# A helical minibinder against a bacterial carbonic anhydrase/acetyltransferase

The starting design was a helical minibinder of 63 residues, modelled with its second and third helices against a bacterial carbonic anhydrase/acetyltransferase. All structures and outcomes described here were computed predictions, untested by experiment.

Target sequence: MENNHIFLAGGAVVAGDVTLGENVGIWYNAVVRGDTNSIVIGSNTNVQDNATLHTDKDYKLHIGEGVTIGHNAVVHGCIVGDNTVIGMGSILLSGAVVGKDCIIGAGALVTGKMKIPDGSLVMGSPAKIVRPLMKHEIETNRENAIHYVDLMKASQNIT

Starting binder sequence: GYEDMTPEQLLALLDQMASTDDRDEDRFIELSKLLFKQSDKMSKEQLRRLIAAEEQFFAKAAQ

A model of the two together, with the target as the first chain:
Amino acid sequence: MENNHIFLAGGAVVAGDVTLGENVGIWYNAVVRGDTNSIVIGSNTNVQDNATLHTDKDYKLHIGEGVTIGHNAVVHGCIVGDNTVIGMGSILLSGAVVGKDCIIGAGALVTGKMKIPDGSLVMGSPAKIVRPLMKHEIETNRENAIHYVDLMKASQNIT
Amino acid sequence: GYEDMTPEQLLALLDQMASTDDRDEDRFIELSKLLFKQSDKMSKEQLRRLIAAEEQFFAKAAQ
């Protein structure tokens, strides 16, 4: 028996060819549109307020497990590995490949030609690889994803 | 060069770059990498300062 626990907050839109894993939270006014190509979002991933997930005709969007997509981020036609944090207000363009255990800094612009290795800190517009993540940063990423799973479950119990 | 600096000396440079009009991203990244190579010798407070300097430096570059 599969028991998917999906949370859609007020104003959230999920349309088209979208596959959601278990414990996925799509928060207030976030938009997930798989109308030009498919979107896959792995388990325990949170898509925060006003984030936009979309695709191009040539680029699917694949988001791994335990990913955090920060407020107002734009994630477009790219690959994002497990346990990565996409900082608030950042923009990932079609064709980009982001490894697992990364941090994309707030406001960063990741262009479609970037291939970001696992465990990278990436910042700036246009983005640059600054350094590897520290072990505690990777653990903090995991804790944040877990926190959002707990938060969405608590939100569903209100009232 | 910079390779001989202690964590505190490297942090002081990064803090200075973050708090001033210095926008030399390549040098900031080089210093961040050198400091990271010594990360096992840094206190939690020093690690927090590194993260804050990185955020501050790249936030002003985005404006």
């Amino acid at each position: 028996m599969e028991n998917n626990h999906i949370f859609l907050a007020g104003g959230a839109v999920v349309a088209g060819d979208v596959t959601l894993g278990e414990n996925v939270g799509i928060w207030y006014n976030a938009v997930v549109r798989g109308d030009t190509n498919s979107i896959v979002i792995g388990s325990n991933t949170n898509v925060q307020d006003n984030a936009t997930l979309h695709t191009d005709k040539d680029y699917k969007l694949h988001i791994g497990e335990g990913v955090t997509i920060g407020h107002n981020a734009v994630v477009h036609g790219c690959i994002v590995g497990d346990n990565t944090v996409i900082g608030m207000g950042s923009i990932l363009l079609s064709g980009a490949v982001v490894g697992k255990d990364c941090i994309i800094g707030a406001g960063a612009l990741v262009t479609g030609k970037m291939k970001i290795p696992d465990g990278s800190l990436v910042m700036g517009s246009p983005a640059k690889i600054v350094r590897p993540l520290m072990k505690h940063e990777i653990e903090t990423n995991r804790e944040n994803a877990i926190h959002y799973v707990d938060l969405m479950k608590a939100s569903q119990n209100i009232t | 060069g910079y390779e001989d600096m202690t964590p505190e000396q490297l942090l002081a440079l990064l803090d200075q770059m973050a708090s001033t009009d210095d926008r030399d991203e390549d040098r900031f990244i080089e210093l961040s990498k050198l400091l990271f190579k010594q990360s096992d010798k840094m206190s939690k407070e020093q690690l927090r300062r590194l993260i804050a300097a990185e955020e501050q430096f790249f936030a002003k570059a985005a404006q």

From binder helix 2, E25 formed a salt bridge with target K128, I29 rested on target K128 and V130, and F36 lay along the target stretch from R131 to M134. From helix 3, L47 met target M134 and H136, and F58 covered target M123 and V130. Between them, binder E54 touched target M123 and formed a salt bridge with R131.

Each round made one replacement in the baseline, the best design up to that point.

## Helix 2 beside target K128

In round 1, the binder with E25->W was predicted to be a weaker hit than the baseline. Tryptophan removed the charge that had paired with target K128, and the variant could not be placed reliably on the target. The large ring may have been hard to accommodate beside this strand.

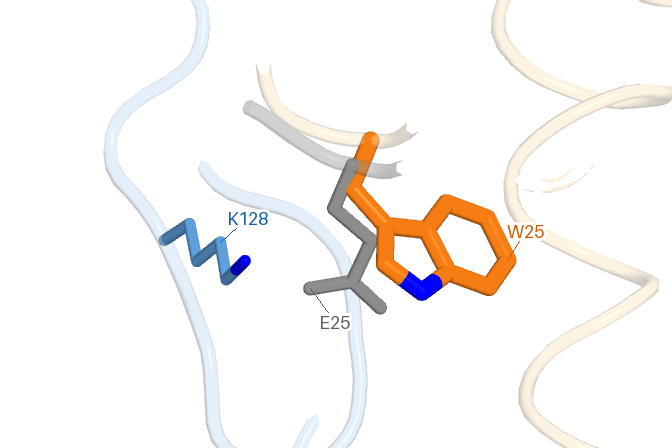
E25->W beside target K128, with the old side chain in gray, the new one in orange and the target residue in blue. In every panel, a dashed line is a polar contact in that particular model; the text follows the consensus of the predictions, so the two can differ.

Introduced into the baseline in round 2, E25->V produced a predicted gain in binding and was carried forward. Valine gave up the same salt bridge and only grazed target K128, so the charge pair was evidently dispensable. Taken with the tryptophan result, this suggested that a compact nonpolar side chain suited the position.

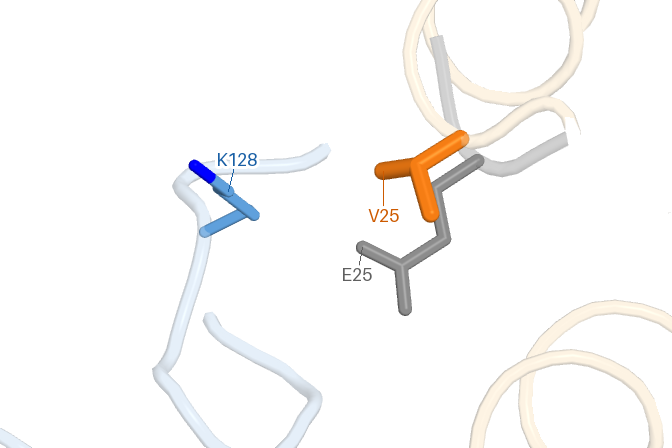
E25->V, shown with target K128.

## The strand surface around target M123, V130 and R131

Relative to the baseline, F58->R in round 3 made the modelled interaction far weaker. Phenylalanine had lain against target M123, G124 and V130, whereas the arginine variant had no dependable placement. A flexible, charged side chain was probably a poor cover for this nonpolar patch.

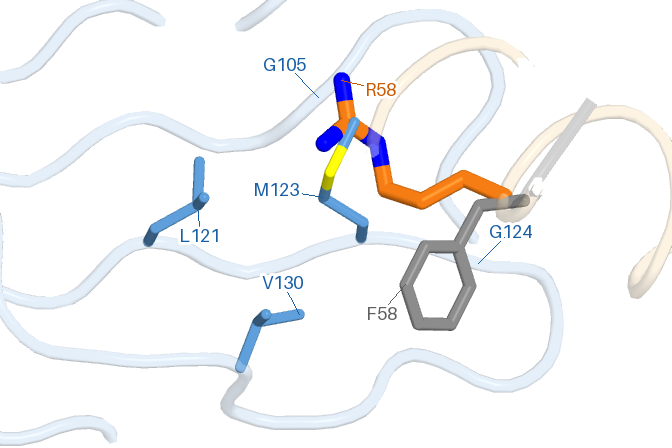
F58->R laid onto the earlier design's pose, with target G105, L121, M123, G124 and V130.

The binder with E54->I, in round 4, was computed to be a much weaker hit than the baseline. Glutamate had both leaned on target R131 and paired with its charge, and with isoleucine the binding mode became uncertain. This salt bridge appeared to matter more than the one at K128, although the branched shape of isoleucine may also have contributed.

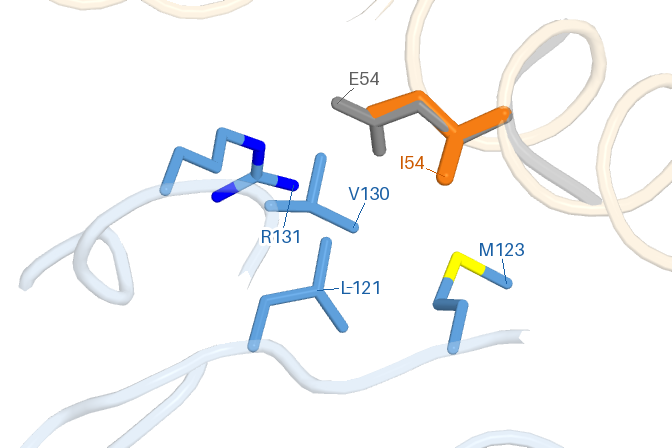
E54->I superimposed on the earlier design's pose, with target L121, M123, V130 and R131.

Introduced in round 5, I29->F produced a large loss in predicted binding against the baseline. Isoleucine had fitted against target K128 and V130, but no convincing complex emerged with phenylalanine. Since both residues are hydrophobic, the likely difficulty was the size and shape of the ring.

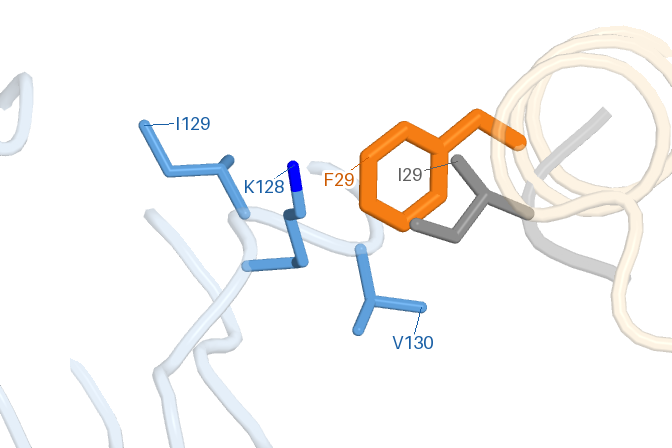
I29->F beside target K128, I129 and V130.

## Helix 1 and the margins of the interface

Relative to the baseline, L14->Q in round 6 made the predicted interaction stronger, and it joined V25 in the new baseline. Neither leucine nor glutamine at this helix 1 position kept steady contact with the target. Elsewhere, however, binder V25 settled against target K128 and binder S39 against target M134. The replacement may have acted indirectly, by adjusting how helix 2 was presented.

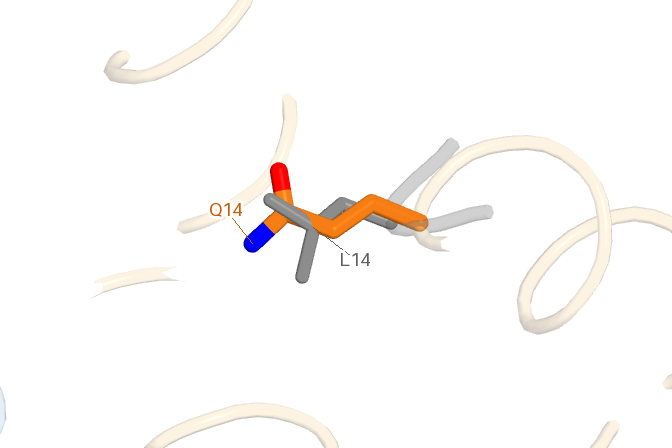
L14->Q, with no target residue close enough to be drawn.

In round 7, the binder with L50->V was a weaker predicted hit than the baseline. Both side chains only brushed target R131 and M134 from helix 3, yet binder K33 lost its contact with target V130, and binder F36 its contact with R131. Valine is shorter and less favorable in a helix, and perhaps gave the neighboring residues poorer support.

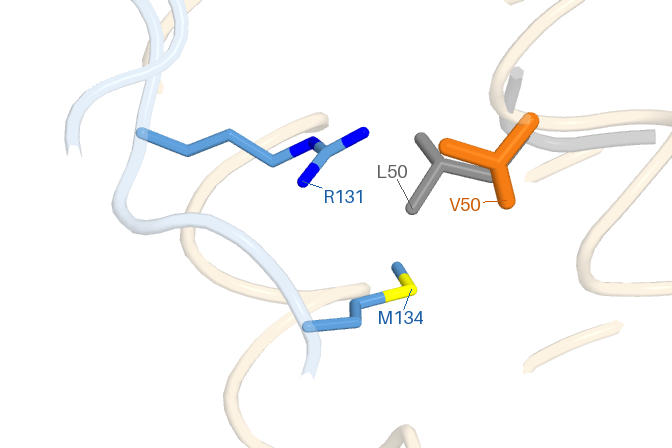
L50->V near target R131 and M134.

Placed in the baseline in round 8, A62->Y produced a large computed loss in binding. Alanine, in a loop near the binder's C terminus, had scarcely reached target S125, while tyrosine lay against both G107 and S125. At the same time, binder V25 came away from target K128, and binder K33 from target V130 and R131. The added contacts at the edge seemed to come at the expense of the seating of helix 2.

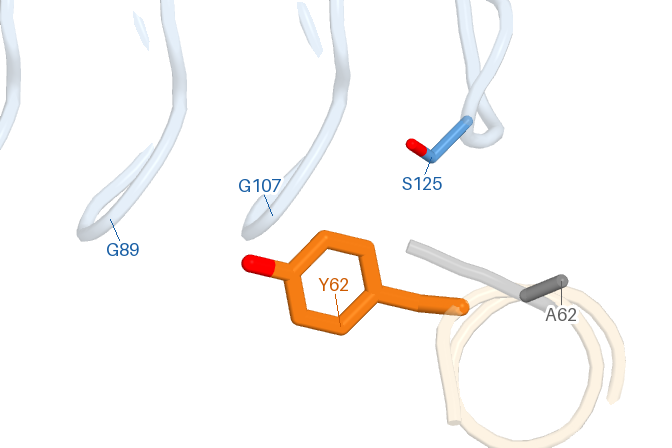
A62->Y with the old binder laid onto the new pose, showing target G89, G107 and S125.

Compared with the baseline, E55->F in round 9 made the modelled interaction weaker. Like the glutamate before it, phenylalanine on helix 3 made only glancing contact with target M123. Binder K33 parted from target V130, and binder L47 from target H136. The extra hydrophobic surface apparently found little to cover and unsettled contacts elsewhere.

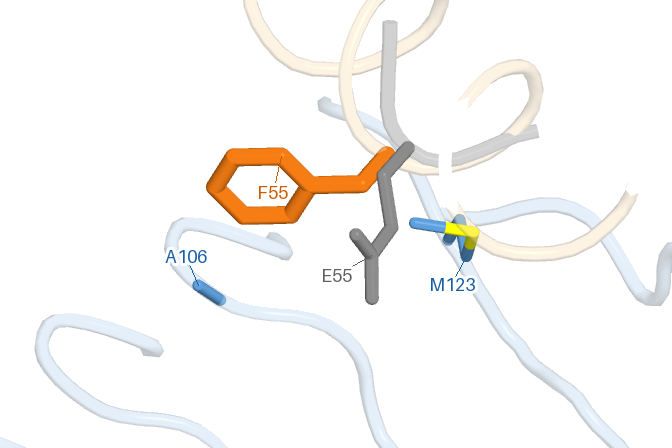
E55->F near target A106 and M123.

## Helices 2 and 3 around target V130

The binder with S32->V, in round 10, was predicted to be a far weaker hit than the baseline. Serine on helix 2 had only lightly touched target V130 and R131, yet the valine variant found no well-defined position on the target. The site may have had little spare room, or may have depended on the serine hydroxyl.

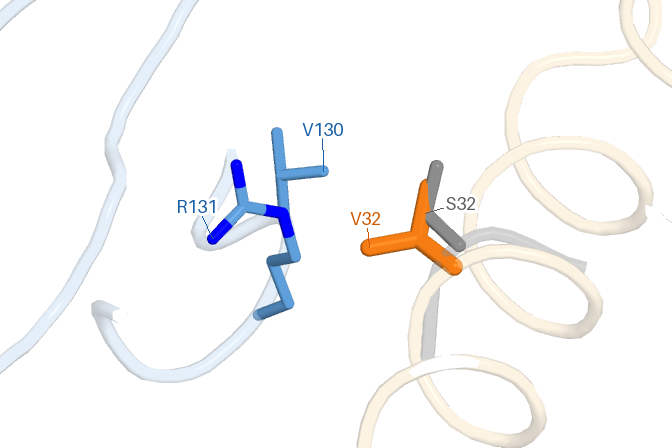
S32->V laid onto the earlier design's pose, with target V130 and R131.

Introduced into the baseline in round 11, F58->Q produced a steep loss in expected binding. The ring had covered target M123 and V130, and without it the arrangement of the complex was uncertain. Glutamine is neutral, so the earlier result with arginine was probably more than a matter of charge.

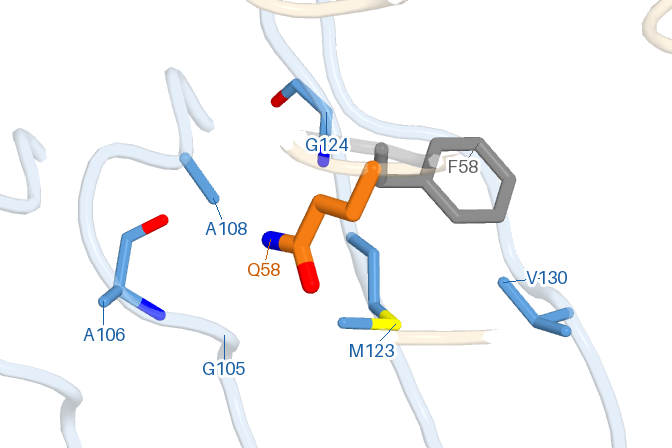
F58->Q superimposed on the earlier design's pose, among target residues including M123, G124 and V130.

Relative to the baseline, F58->L in round 12 made the predicted interaction far weaker. Leucine preserved the nonpolar character of the residue facing target M123 and V130, but still gave no reliable placement. Together, the replacements at this position suggested that the patch needed the broad, flat surface of an aromatic ring.

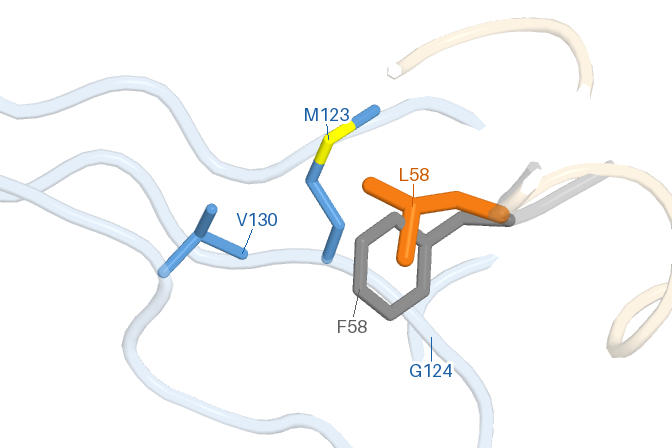
F58->L laid onto the earlier design's pose, with target M123, G124 and V130.

## Around the target stretch from R131 to H136

In round 13, the binder with L47->K was a stronger predicted hit than the baseline and took its place, retaining Q14 and V25. Lysine on helix 3 lay against target M134 and H136, as leucine had. Its hydrocarbon stem could plausibly maintain the packing while its charged tip faced water, but the unchanged contacts did not explain the gain.

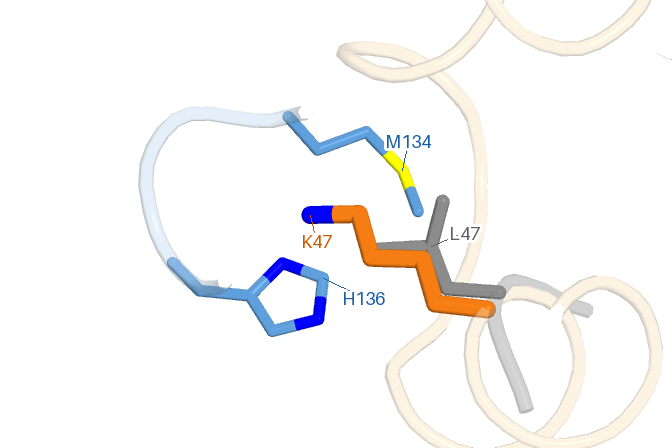
L47->K beside target M134 and H136.

Introduced into this baseline in round 14, E45->A produced essentially no net change in computed binding and was not kept. Neither side chain at this helix 3 position had a persistent contact with the target, which was consistent with the neutral outcome.

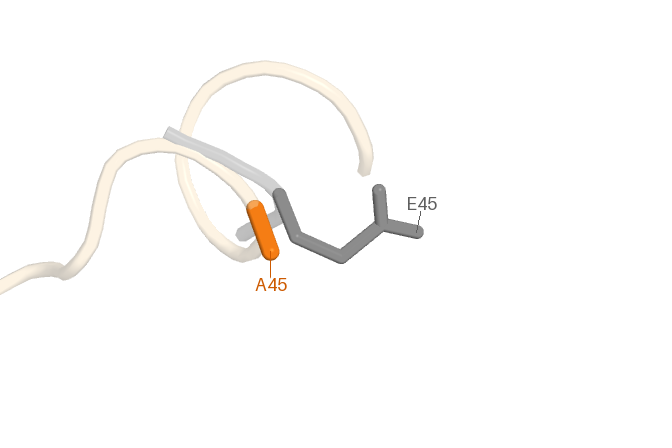
E45->A, with no target residue near enough to be shown.

Relative to the baseline, S32->Y in round 15 made the modelled interaction much weaker. Serine had skimmed target V130 and R131, whereas the tyrosine variant could not be positioned with any certainty. Tyrosine has a hydroxyl and valine does not, but both are larger than serine, so crowding was the simplest shared explanation.

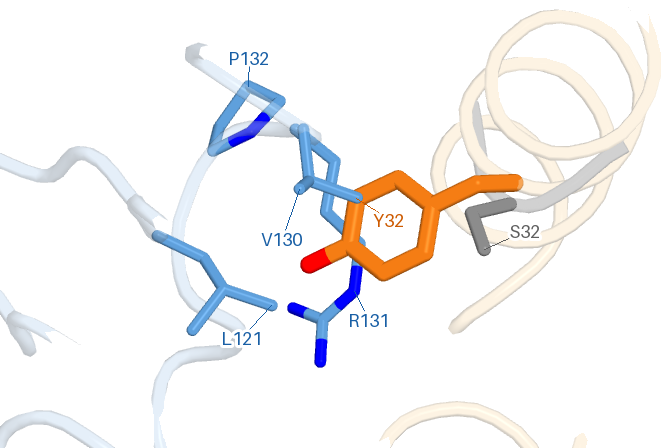
S32->Y superimposed on the earlier design's pose, with target L121, V130, R131 and P132.

The binder with F36->H, in round 16, was computed to be a far weaker hit than the baseline. Phenylalanine had spanned target R131, P132, L133 and M134, where a strand runs into a loop, and histidine left the binding mode unresolved. Its smaller, more polar ring probably matched the nonpolar parts of these residues less well.

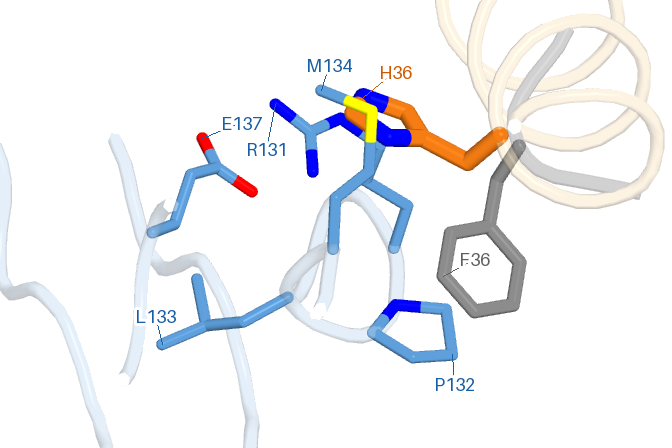
F36->H laid onto the earlier design's pose, with target R131, P132, L133, M134 and E137.

## The interface as a whole

The best design of the series carried L14->Q, E25->V and L47->K. It ranked far above the start in predicted binding, and its interface was modelled with confidence.

Final binder sequence: GYEDMTPEQLLALQDQMASTDDRDVDRFIELSKLLFKQSDKMSKEQKRRLIAAEEQFFAKAAQ

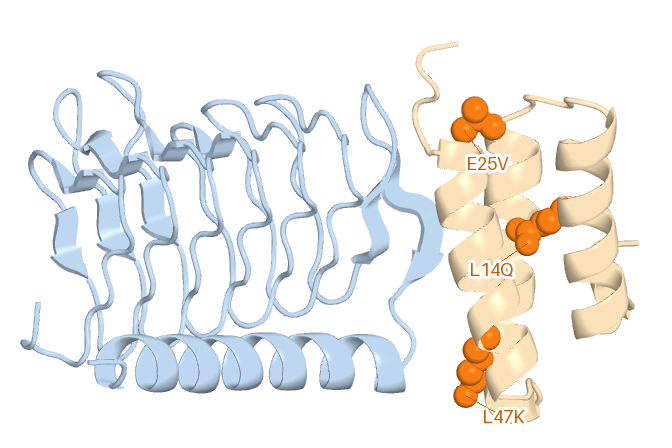
The final complex, with the target in pale blue, the binder in pale orange and the side chains that differ from the start as orange spheres.

Against this target, the predictions favored two aromatic rings on the binder: F36 along target R131 to M134, and F58 over target M123 and V130. They also favored a branched aliphatic residue, I29, against target K128 and V130, and an acidic one, E54, paired with target R131. Around these, binder K33 met target V130 and R131, S39 met M134, L50 met R131, and I51 met M134 and E137. Of that supporting group only L50 was varied, and leucine was preferred to valine.

Elsewhere on the binder, the predictions favored a compact valine at position 25, a small serine at 32, lysine at 47 beside target M134 and H136, and glutamine over leucine at 14, away from the interface. They argued against added bulk at 29 or 32, aromatic rings at 25, 55 or 62, loss of the acid at 54, and smaller or more polar substitutes for F36 and F58.